# Fitting a minibinder to methionyl-tRNA formyltransferase

Methionyl-tRNA formyltransferase adds a formyl group to the methionine on initiator tRNA, preparing it to start bacterial protein synthesis. The target here comes from Brevibacillus and may represent a single domain of the protein.

Target sequence: MDFYSPDQSSSTDENRVLALYQKVIEGWNKREADLMSEPFAPDGEMIGFDGTQFTGKTEIQKHLQEVFAHHPTPSYVTKIRSIRRLSHGAMILRALAGMIPAGKAELKPELNAHHSFVVVRIEEVWQVVLFQNTPAQFHGRPELVQQFTNELKTML

The binder is a helical minibinder of 94 residues.

Starting sequence: SREELRRELERLAREAEAQYPGDPDLAELLRIIRDRARNASEAQLRAALDLLEPIARGEDLEEAIIVGFMKFQWADPEMWRKLGEVRRRIAARR

In silico complex, binder last:
Amino acid sequence: MDFYSPDQSSSTDENRVLALYQKVIEGWNKREADLMSEPFAPDGEMIGFDGTQFTGKTEIQKHLQEVFAHHPTPSYVTKIRSIRRLSHGAMILRALAGMIPAGKAELKPELNAHHSFVVVRIEEVWQVVLFQNTPAQFHGRPELVQQFTNELKTML
Amino acid sequence: SREELRRELERLAREAEAQYPGDPDLAELLRIIRDRARNASEAQLRAALDLLEPIARGEDLEEAIIVGFMKFQWADPEMWRKLGEVRRRIAARR
């Protein structure tokens, strides 16, 4: 499985998309609802690990405020798989994601997910229109869970 | 059915008690779960069962609460809020 390499694949637009993704991840890891939601378009969508969909930057921010107020959320560990152009003003970032529970040192494979991160350019500003978690449980294939987890471990 | 799910919930609760004999944090977690189960939907009961399975296997109580929340926060948000308080007390003792 090939992974994104900034020194061989990067362009100005790819770097902007990467920076938006990193901001969203940083916002979650710091439990800062404003930081995490800021990159979303006003009508952007987020699909959480549990499958719940949130529509709109304001709804996303409000949800994150509630989560962070009551729960010591686990921190993301991510590895970029690819950044691809879909059209002149649309790009997709794909990543492997895993999580480490607050106060712990190890990934919990039960929380592994594929991230899909779709951005569009509106008036020269790139904005997130979709951030989707897809749980990566592999249903009866524990060797794939371990392989996925091992890839994430290279980012620790 | 809900009755079958409640019976399974109690079975897992007893297995969890065997893993954590006399543990006041487990006792409080089970009190919360049993209280919520009285009027829980099948979906809510399945979320509670998913939480108890790792605990019944002896996995860390704090981690089980965090993982369960990430998987099932939609199911019975009040339960998860109360379990978050249990988790915080566990963390404060460590």

The site consists mostly of loops. Target residues W28, F49, P74, M99, P101 and L111 offer a nonpolar patch. Around it, the target presents a charged loop carrying K104, K108 and E110, a polar spot at D50 and T52, and a run of rings at H70, H71 and P72. The binder meets this surface mainly with its fourth and fifth helices.

All structures and outcomes here are computed predictions, with no binding measurements behind them. Each round compares a variant with the working design, the best one so far.

## Helix 4 and the nonpolar patch

In round 1, adding M70L to the binder should make binding much weaker. The binder's M70, on helix 4, nestles against target W28, P74, M99 and L111, whereas the leucine variant has no reliable bound position. Leucine is also nonpolar, but it is shorter and branched, so the patch probably needs methionine's reach and flexibility.

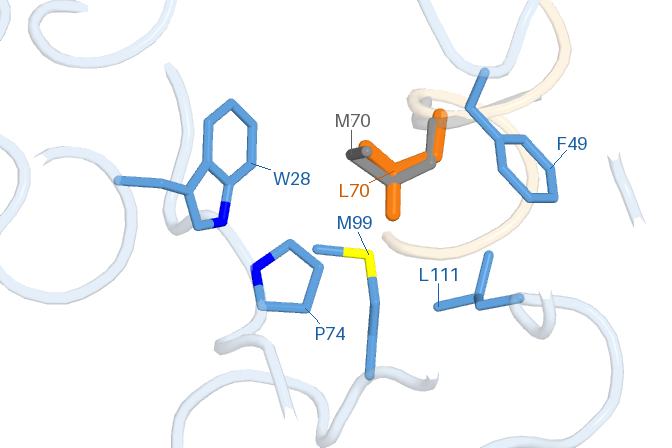
M70L beside target W28, F49, P74, M99 and L111, with the old side chain in gray, the new one in orange and target residues in blue. Only one of the repeated predictions is pictured each time, with dashes for its possible hydrogen bonds; only those that persist from model to model count as bonds in the text.

With F72L in place for round 2, predicted binding falls sharply. The binder's F72, also on helix 4, only grazes target D50, yet the variant cannot be placed on the target with confidence. The contacts do not explain so large a loss.

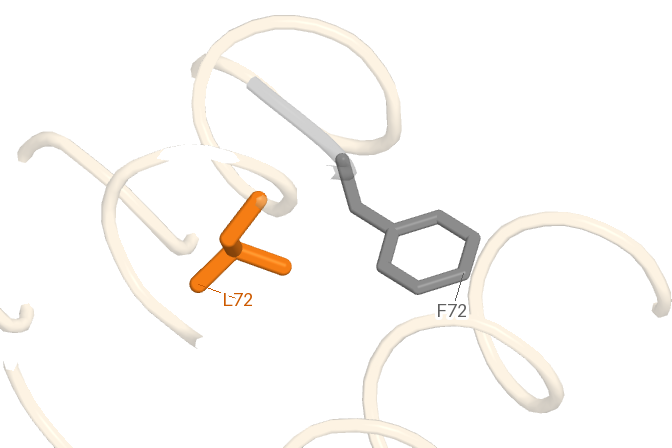
F72L, with the variant laid onto the earlier design's pose and no target residue near enough to draw.

With E63Q applied in round 3, binding to the target is predicted to be greatly reduced. On helix 4, the binder's E63 rests against target K104 and forms a salt bridge with K108. Glutamine keeps the shape but drops the charge, and the pose becomes uncertain, suggesting that the lysine loop favors an acid here.

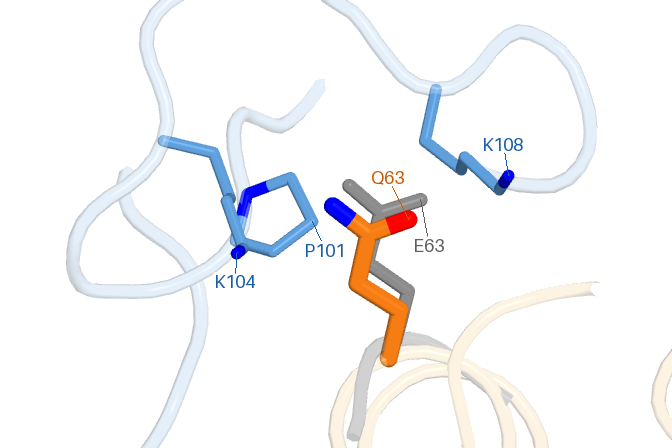
E63Q next to target P101, K104 and K108.

Round 4 adds M70F, which should weaken binding severely. Methionine's fit against target W28, P74, M99 and L111 gives way to a complex with no dependable arrangement. A rigid ring probably cannot follow the contours that a slender chain can. As with leucine, being greasy does not seem to be enough.

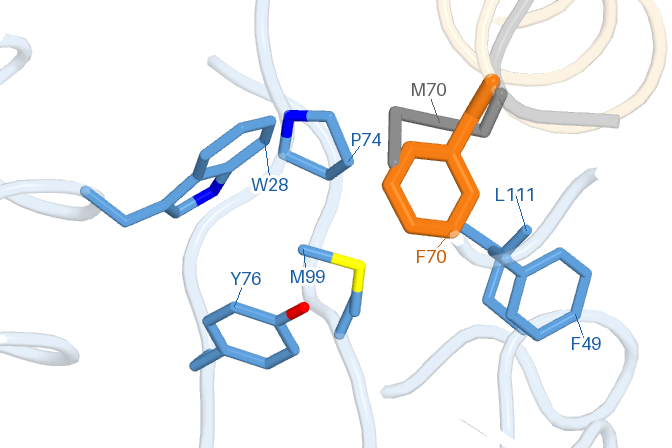
M70F among target W28, F49, P74, Y76, M99 and L111.

With L61I+I66F in place in round 5, expected binding drops steeply. Both positions are on helix 4, where L61 has no lasting target contact and I66 lies against target P74 and P101. The variant finds no convincing pose. Phenylalanine may crowd the prolines, but the two edits cannot be judged separately.

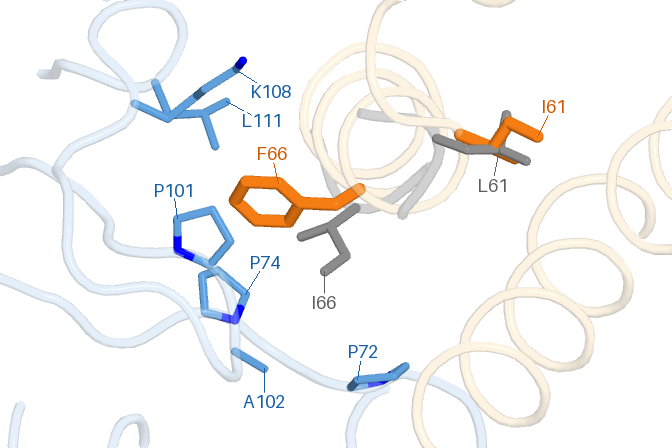
L61I+I66F with target P72, P74, P101, A102, K108 and L111.

With F69Y applied in round 6, modelled binding is much reduced. The binder's F69 leans from helix 4 onto target V67 and H71, and with tyrosine the binder's placement becomes unreliable. The only addition is a hydroxyl, which may lack room or a hydrogen-bond partner. The starting sequence remains the working design.

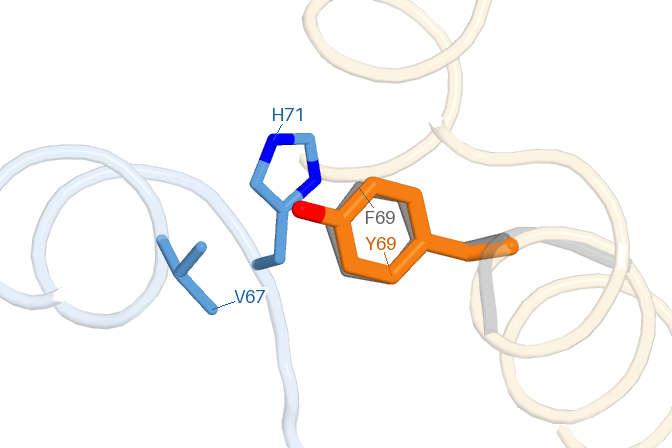
F69Y alongside target V67 and H71.

## Helix 5 and the flanking loops

Adding R88K in round 7 should make binding weaker. From helix 5, R88 donates a hydrogen bond to the backbone of target H70. Lysine bonds to the backbone of target A69 instead and rests on H70. Binder W74 gains contact with target T52, F54 and H63, but binder E59, E62 and R81 lose their salt bridges to target K108, K104 and E66, respectively. The shorter side chain may shift the whole binder unfavorably.

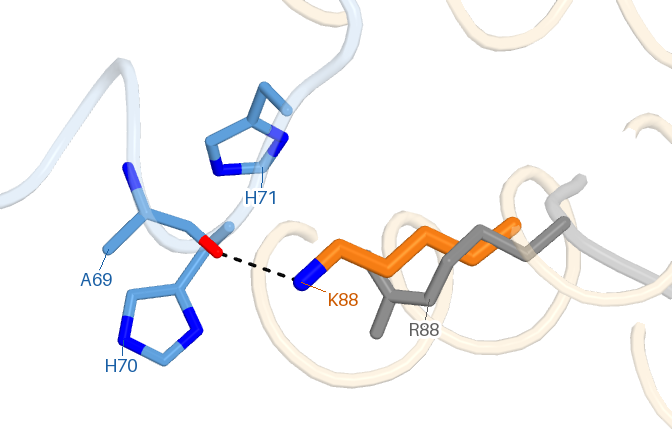
R88K near target A69, H70 and H71.

With E63H in place for round 8, computed binding falls a long way. Glutamate's packing on target K104 and salt bridge to K108 give way to an uncertain pose. Histidine is mostly neutral, so this agrees with the glutamine result: the negative charge appears to matter.

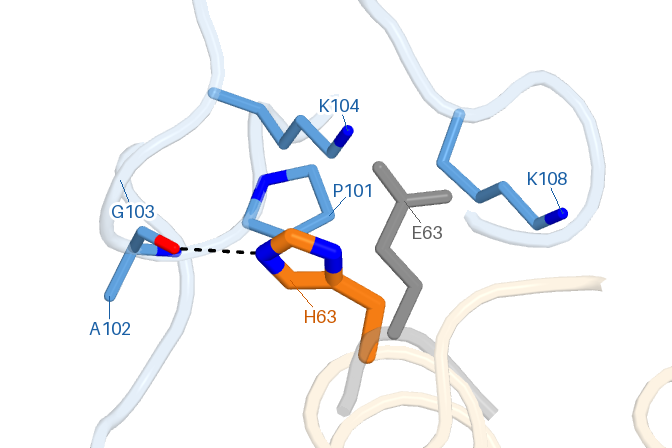
E63H beside target P101, A102, G103, K104 and K108.

With R87H applied in round 9, binding is predicted to be enhanced. Both side chains reach from helix 5 to target P72. Elsewhere, binder E63 gains contact with target P101, while binder R81 loses its salt bridge to target E66. A compact ring may sit on proline more neatly than a long, mobile arginine does. R87H enters the working design.

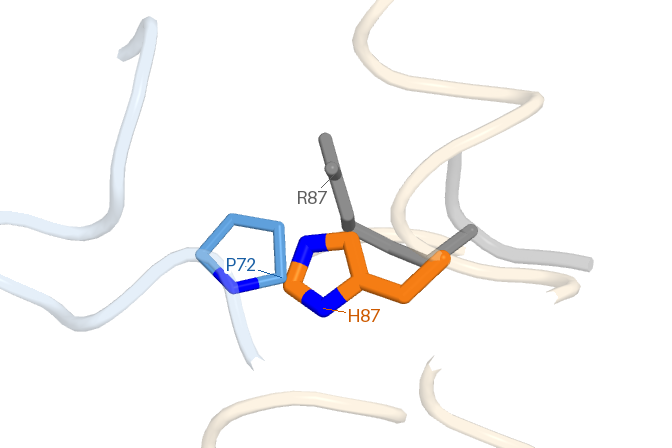
R87H against target P72.

## Helix 3 and the polar spot

Round 10 adds L49V, which should make binding tighter. This position is on helix 3, and neither leucine nor valine keeps steady contact with the target. An effect on the binder's own packing is possible, but the contacts offer no explanation. L49V is carried forward.

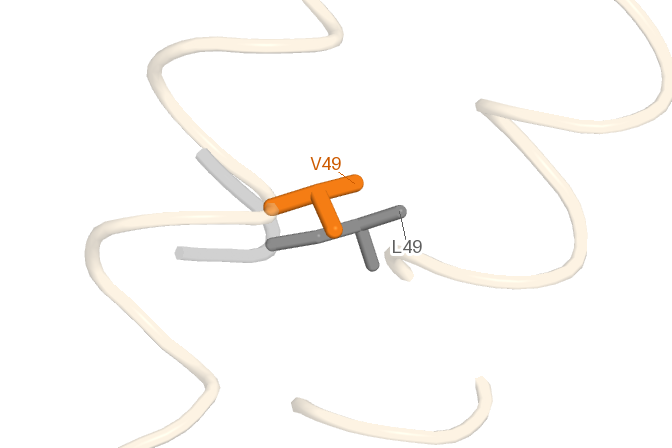
L49V, with no target residue close enough to show.

With F72H in place in round 11, predicted binding stays about level. Neither ring holds a steady target contact from this helix 4 position. Given the earlier leucine result, a flat ring may be what counts, although the surrounding sequence has since changed. The working design keeps F72.

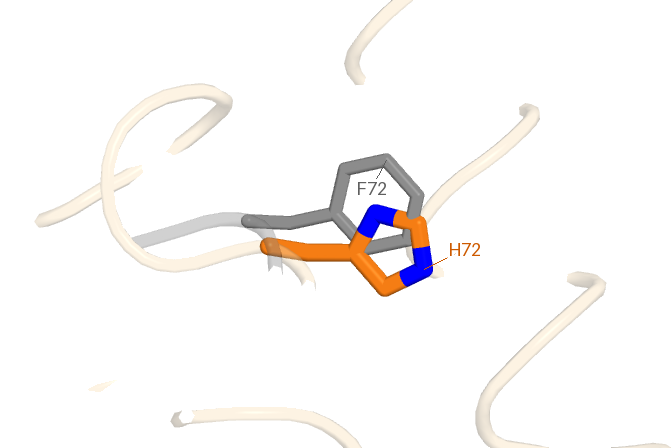
F72H, with no target residue within drawing distance.

With F72H+W74S applied in round 12, binding is expected to be enhanced. Binder H72 now just brushes target D50. Further along helix 4, W74 simply rests on D50 in the working design, whereas S74 makes a backbone hydrogen bond to it and further hydrogen bonds to target D50 and T52. Since F72H alone changes little, the serine probably supplies the gain, its small hydroxyl suiting these polar partners. Both edits are kept.

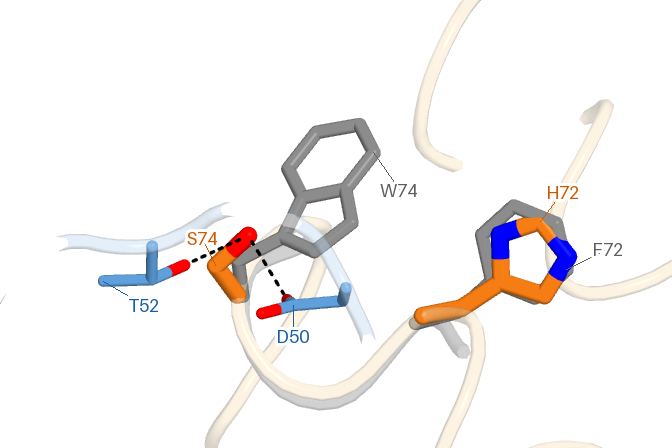
F72H+W74S with target D50 and T52.

## Across helices 4 and 5

Adding I66W+R81T in round 13 should make binding far weaker. Where binder I66 touches target P74 and P101, tryptophan spreads over target W28, V67, H71, T73, P74 and L111. On helix 5, threonine keeps arginine's contact with target H70. New contacts appear elsewhere, including a salt bridge from binder E63 to target K104, but binder M70 loses target W28 and P74. The tryptophan may be displacing the methionine, though R81T could share the blame.

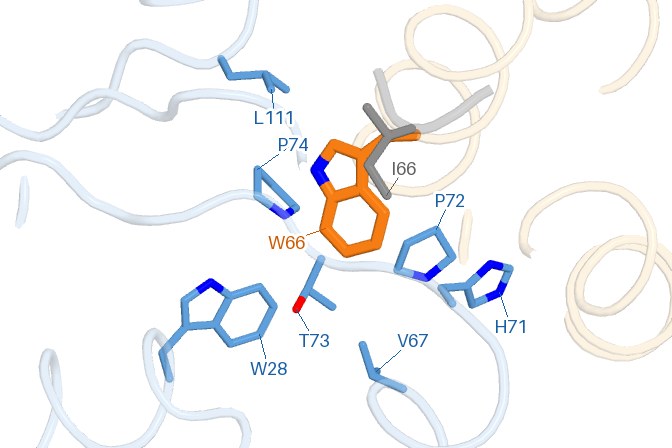
I66W among target W28, V67, H71, P72, T73, P74 and L111.

With S74R+R81K in place for round 14, modelled binding holds roughly steady. Binder R74 trades serine's hydrogen bonds for packing on target T52 and F54, and K81 stays against target H70. Binder I66 and M70 lose target P101 and P74, respectively. The new packing may offset these losses, and the working design is unchanged.

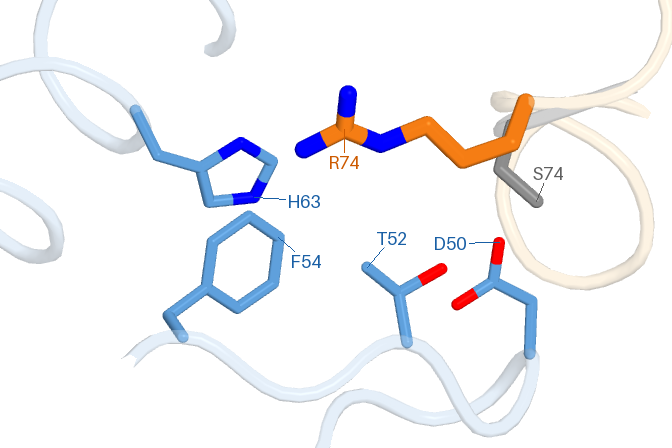
S74R beside target D50, T52, F54 and H63.

With E62Q+R88M applied in round 15, predicted binding is reduced. On helix 4, E62 lies against target K104 and pairs with its charge, while glutamine makes no lasting contact. On helix 5, methionine preserves the packing on target H70 and P72 but lacks the hydrogen bond that R88 now makes to the backbone of target A69. Either missing polar link could account for the decline.

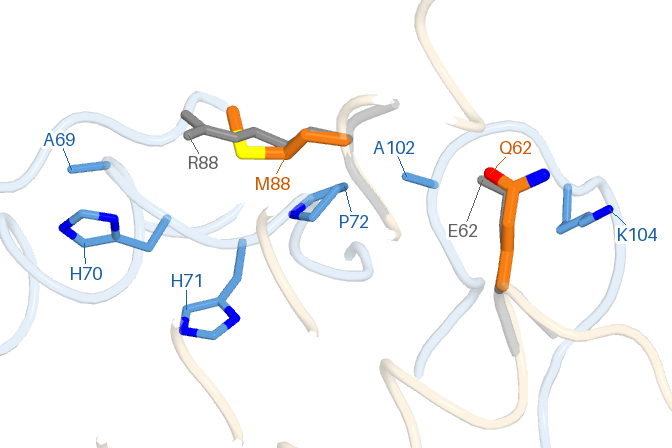
E62Q+R88M with target A69, H70, H71, P72, A102 and K104.

Round 16 adds Q73P+H87F, which should loosen binding. Binder Q73 skims target D50, H63 and V67, while proline settles on D50. Phenylalanine, like histidine, sits on target P72, which binder I66 now also reaches. However, binder M70 and K71 lose target F49, and S74 loses its backbone hydrogen bond to D50. Proline may distort this end of helix 4, but its effect is not isolated.

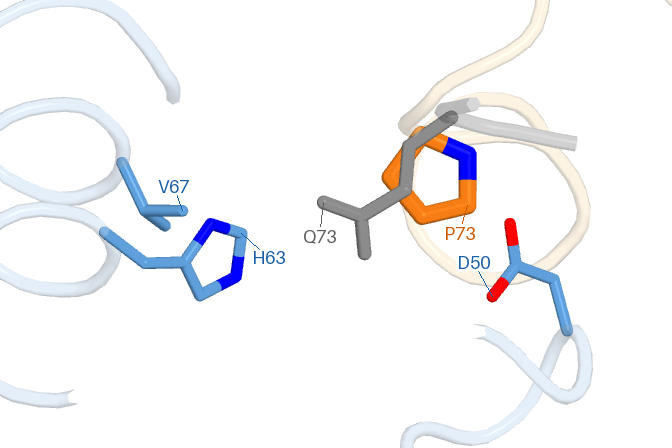
Q73P near target D50, H63 and V67.

With I66W+W80Y in place in round 17, computed binding falls sharply. Position 80, on helix 5, hardly reaches target H71 with either ring. Binder W66 leaves target P101 and covers W28, H71, T73 and P74, and binder M70 again loses W28 and P74. Helix 5 gains contacts with target H71 and P72, while binder E62 loses its salt bridge to target K104. Seeing M70 disturbed in both tryptophan variants strengthens the case for crowding.

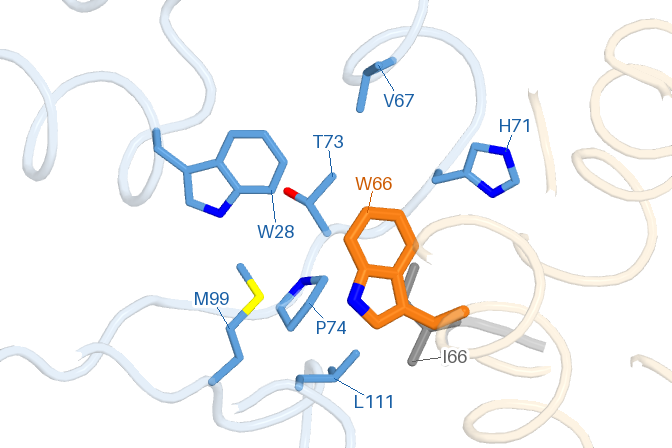
I66W with target W28, V67, H71, T73, P74, M99 and L111.

With E63Q+V67W applied in round 18, binding is expected to be greatly reduced. Binder Q63 holds target K108 by a hydrogen bond in place of a salt bridge. A turn along helix 4, tryptophan adds target E110 to valine's contacts with K108 and L111. Meanwhile, binder M70 loses target W28 and P74, and binder K71 loses target F49. Bulk may unsettle the helix, but E63Q already fares badly alone, so the share due to V67W is unclear.

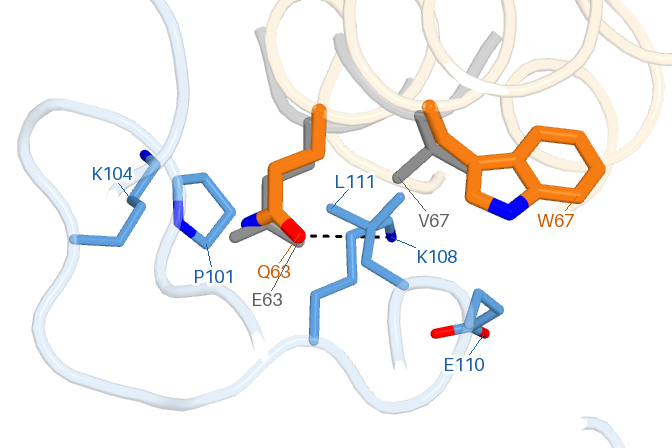
E63Q+V67W beside target P101, K104, K108, E110 and L111.

## The whole interface

The best design overall is the one from round 12. It carries L49V+F72H+W74S+R87H and is predicted to bind far better than the start, with a confidently modelled interface.

Final sequence: SREELRRELERLAREAEAQYPGDPDLAELLRIIRDRARNASEAQLRAAVDLLEPIARGEDLEEAIIVGFMKHQSADPEMWRKLGEVHRRIAARR

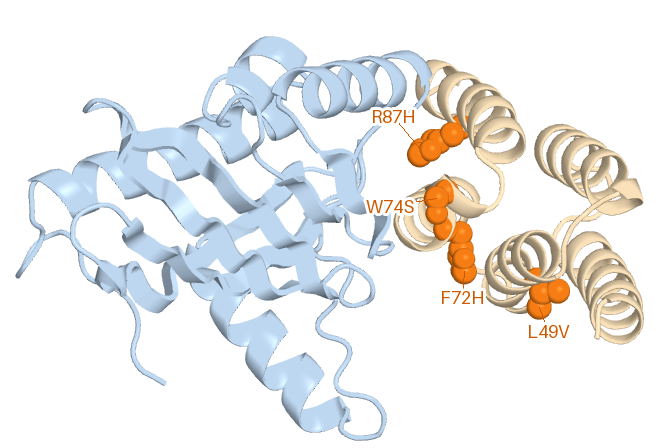
The final complex, with the target in pale blue, the binder in pale orange and the side chains that differ from the start as orange spheres.

The predictions favor a binder whose helix 4 lays a flexible methionine at position 70 on the target's nonpolar patch, flanked by moderately sized I66 and V67 and by phenylalanine at 69. They also favor acids facing target K104 and K108. The evidence is clearest for binder E63, with E59, D60 and E62 supplying further salt bridges.

Toward the edges, the favored binder has a serine at 74 to bond with target D50 and T52, although arginine is tolerated alongside R81K. It has histidine at 87 against target P72, and arginine at 88 to reach the target backbone. It also keeps a ring at 72 and valine at 49, for reasons the contacts do not reveal.

The predictions argue against leucine or phenylalanine at binder position 70, a neutral residue at 63, tyrosine at 69 and leucine at 72. With less certainty, because these edits come paired with others, they disfavor proline at 73 and large aromatics at 66 or 67. On this target, extra contact appears to be a poor trade when it pulls the binder's M70 away from the nonpolar patch.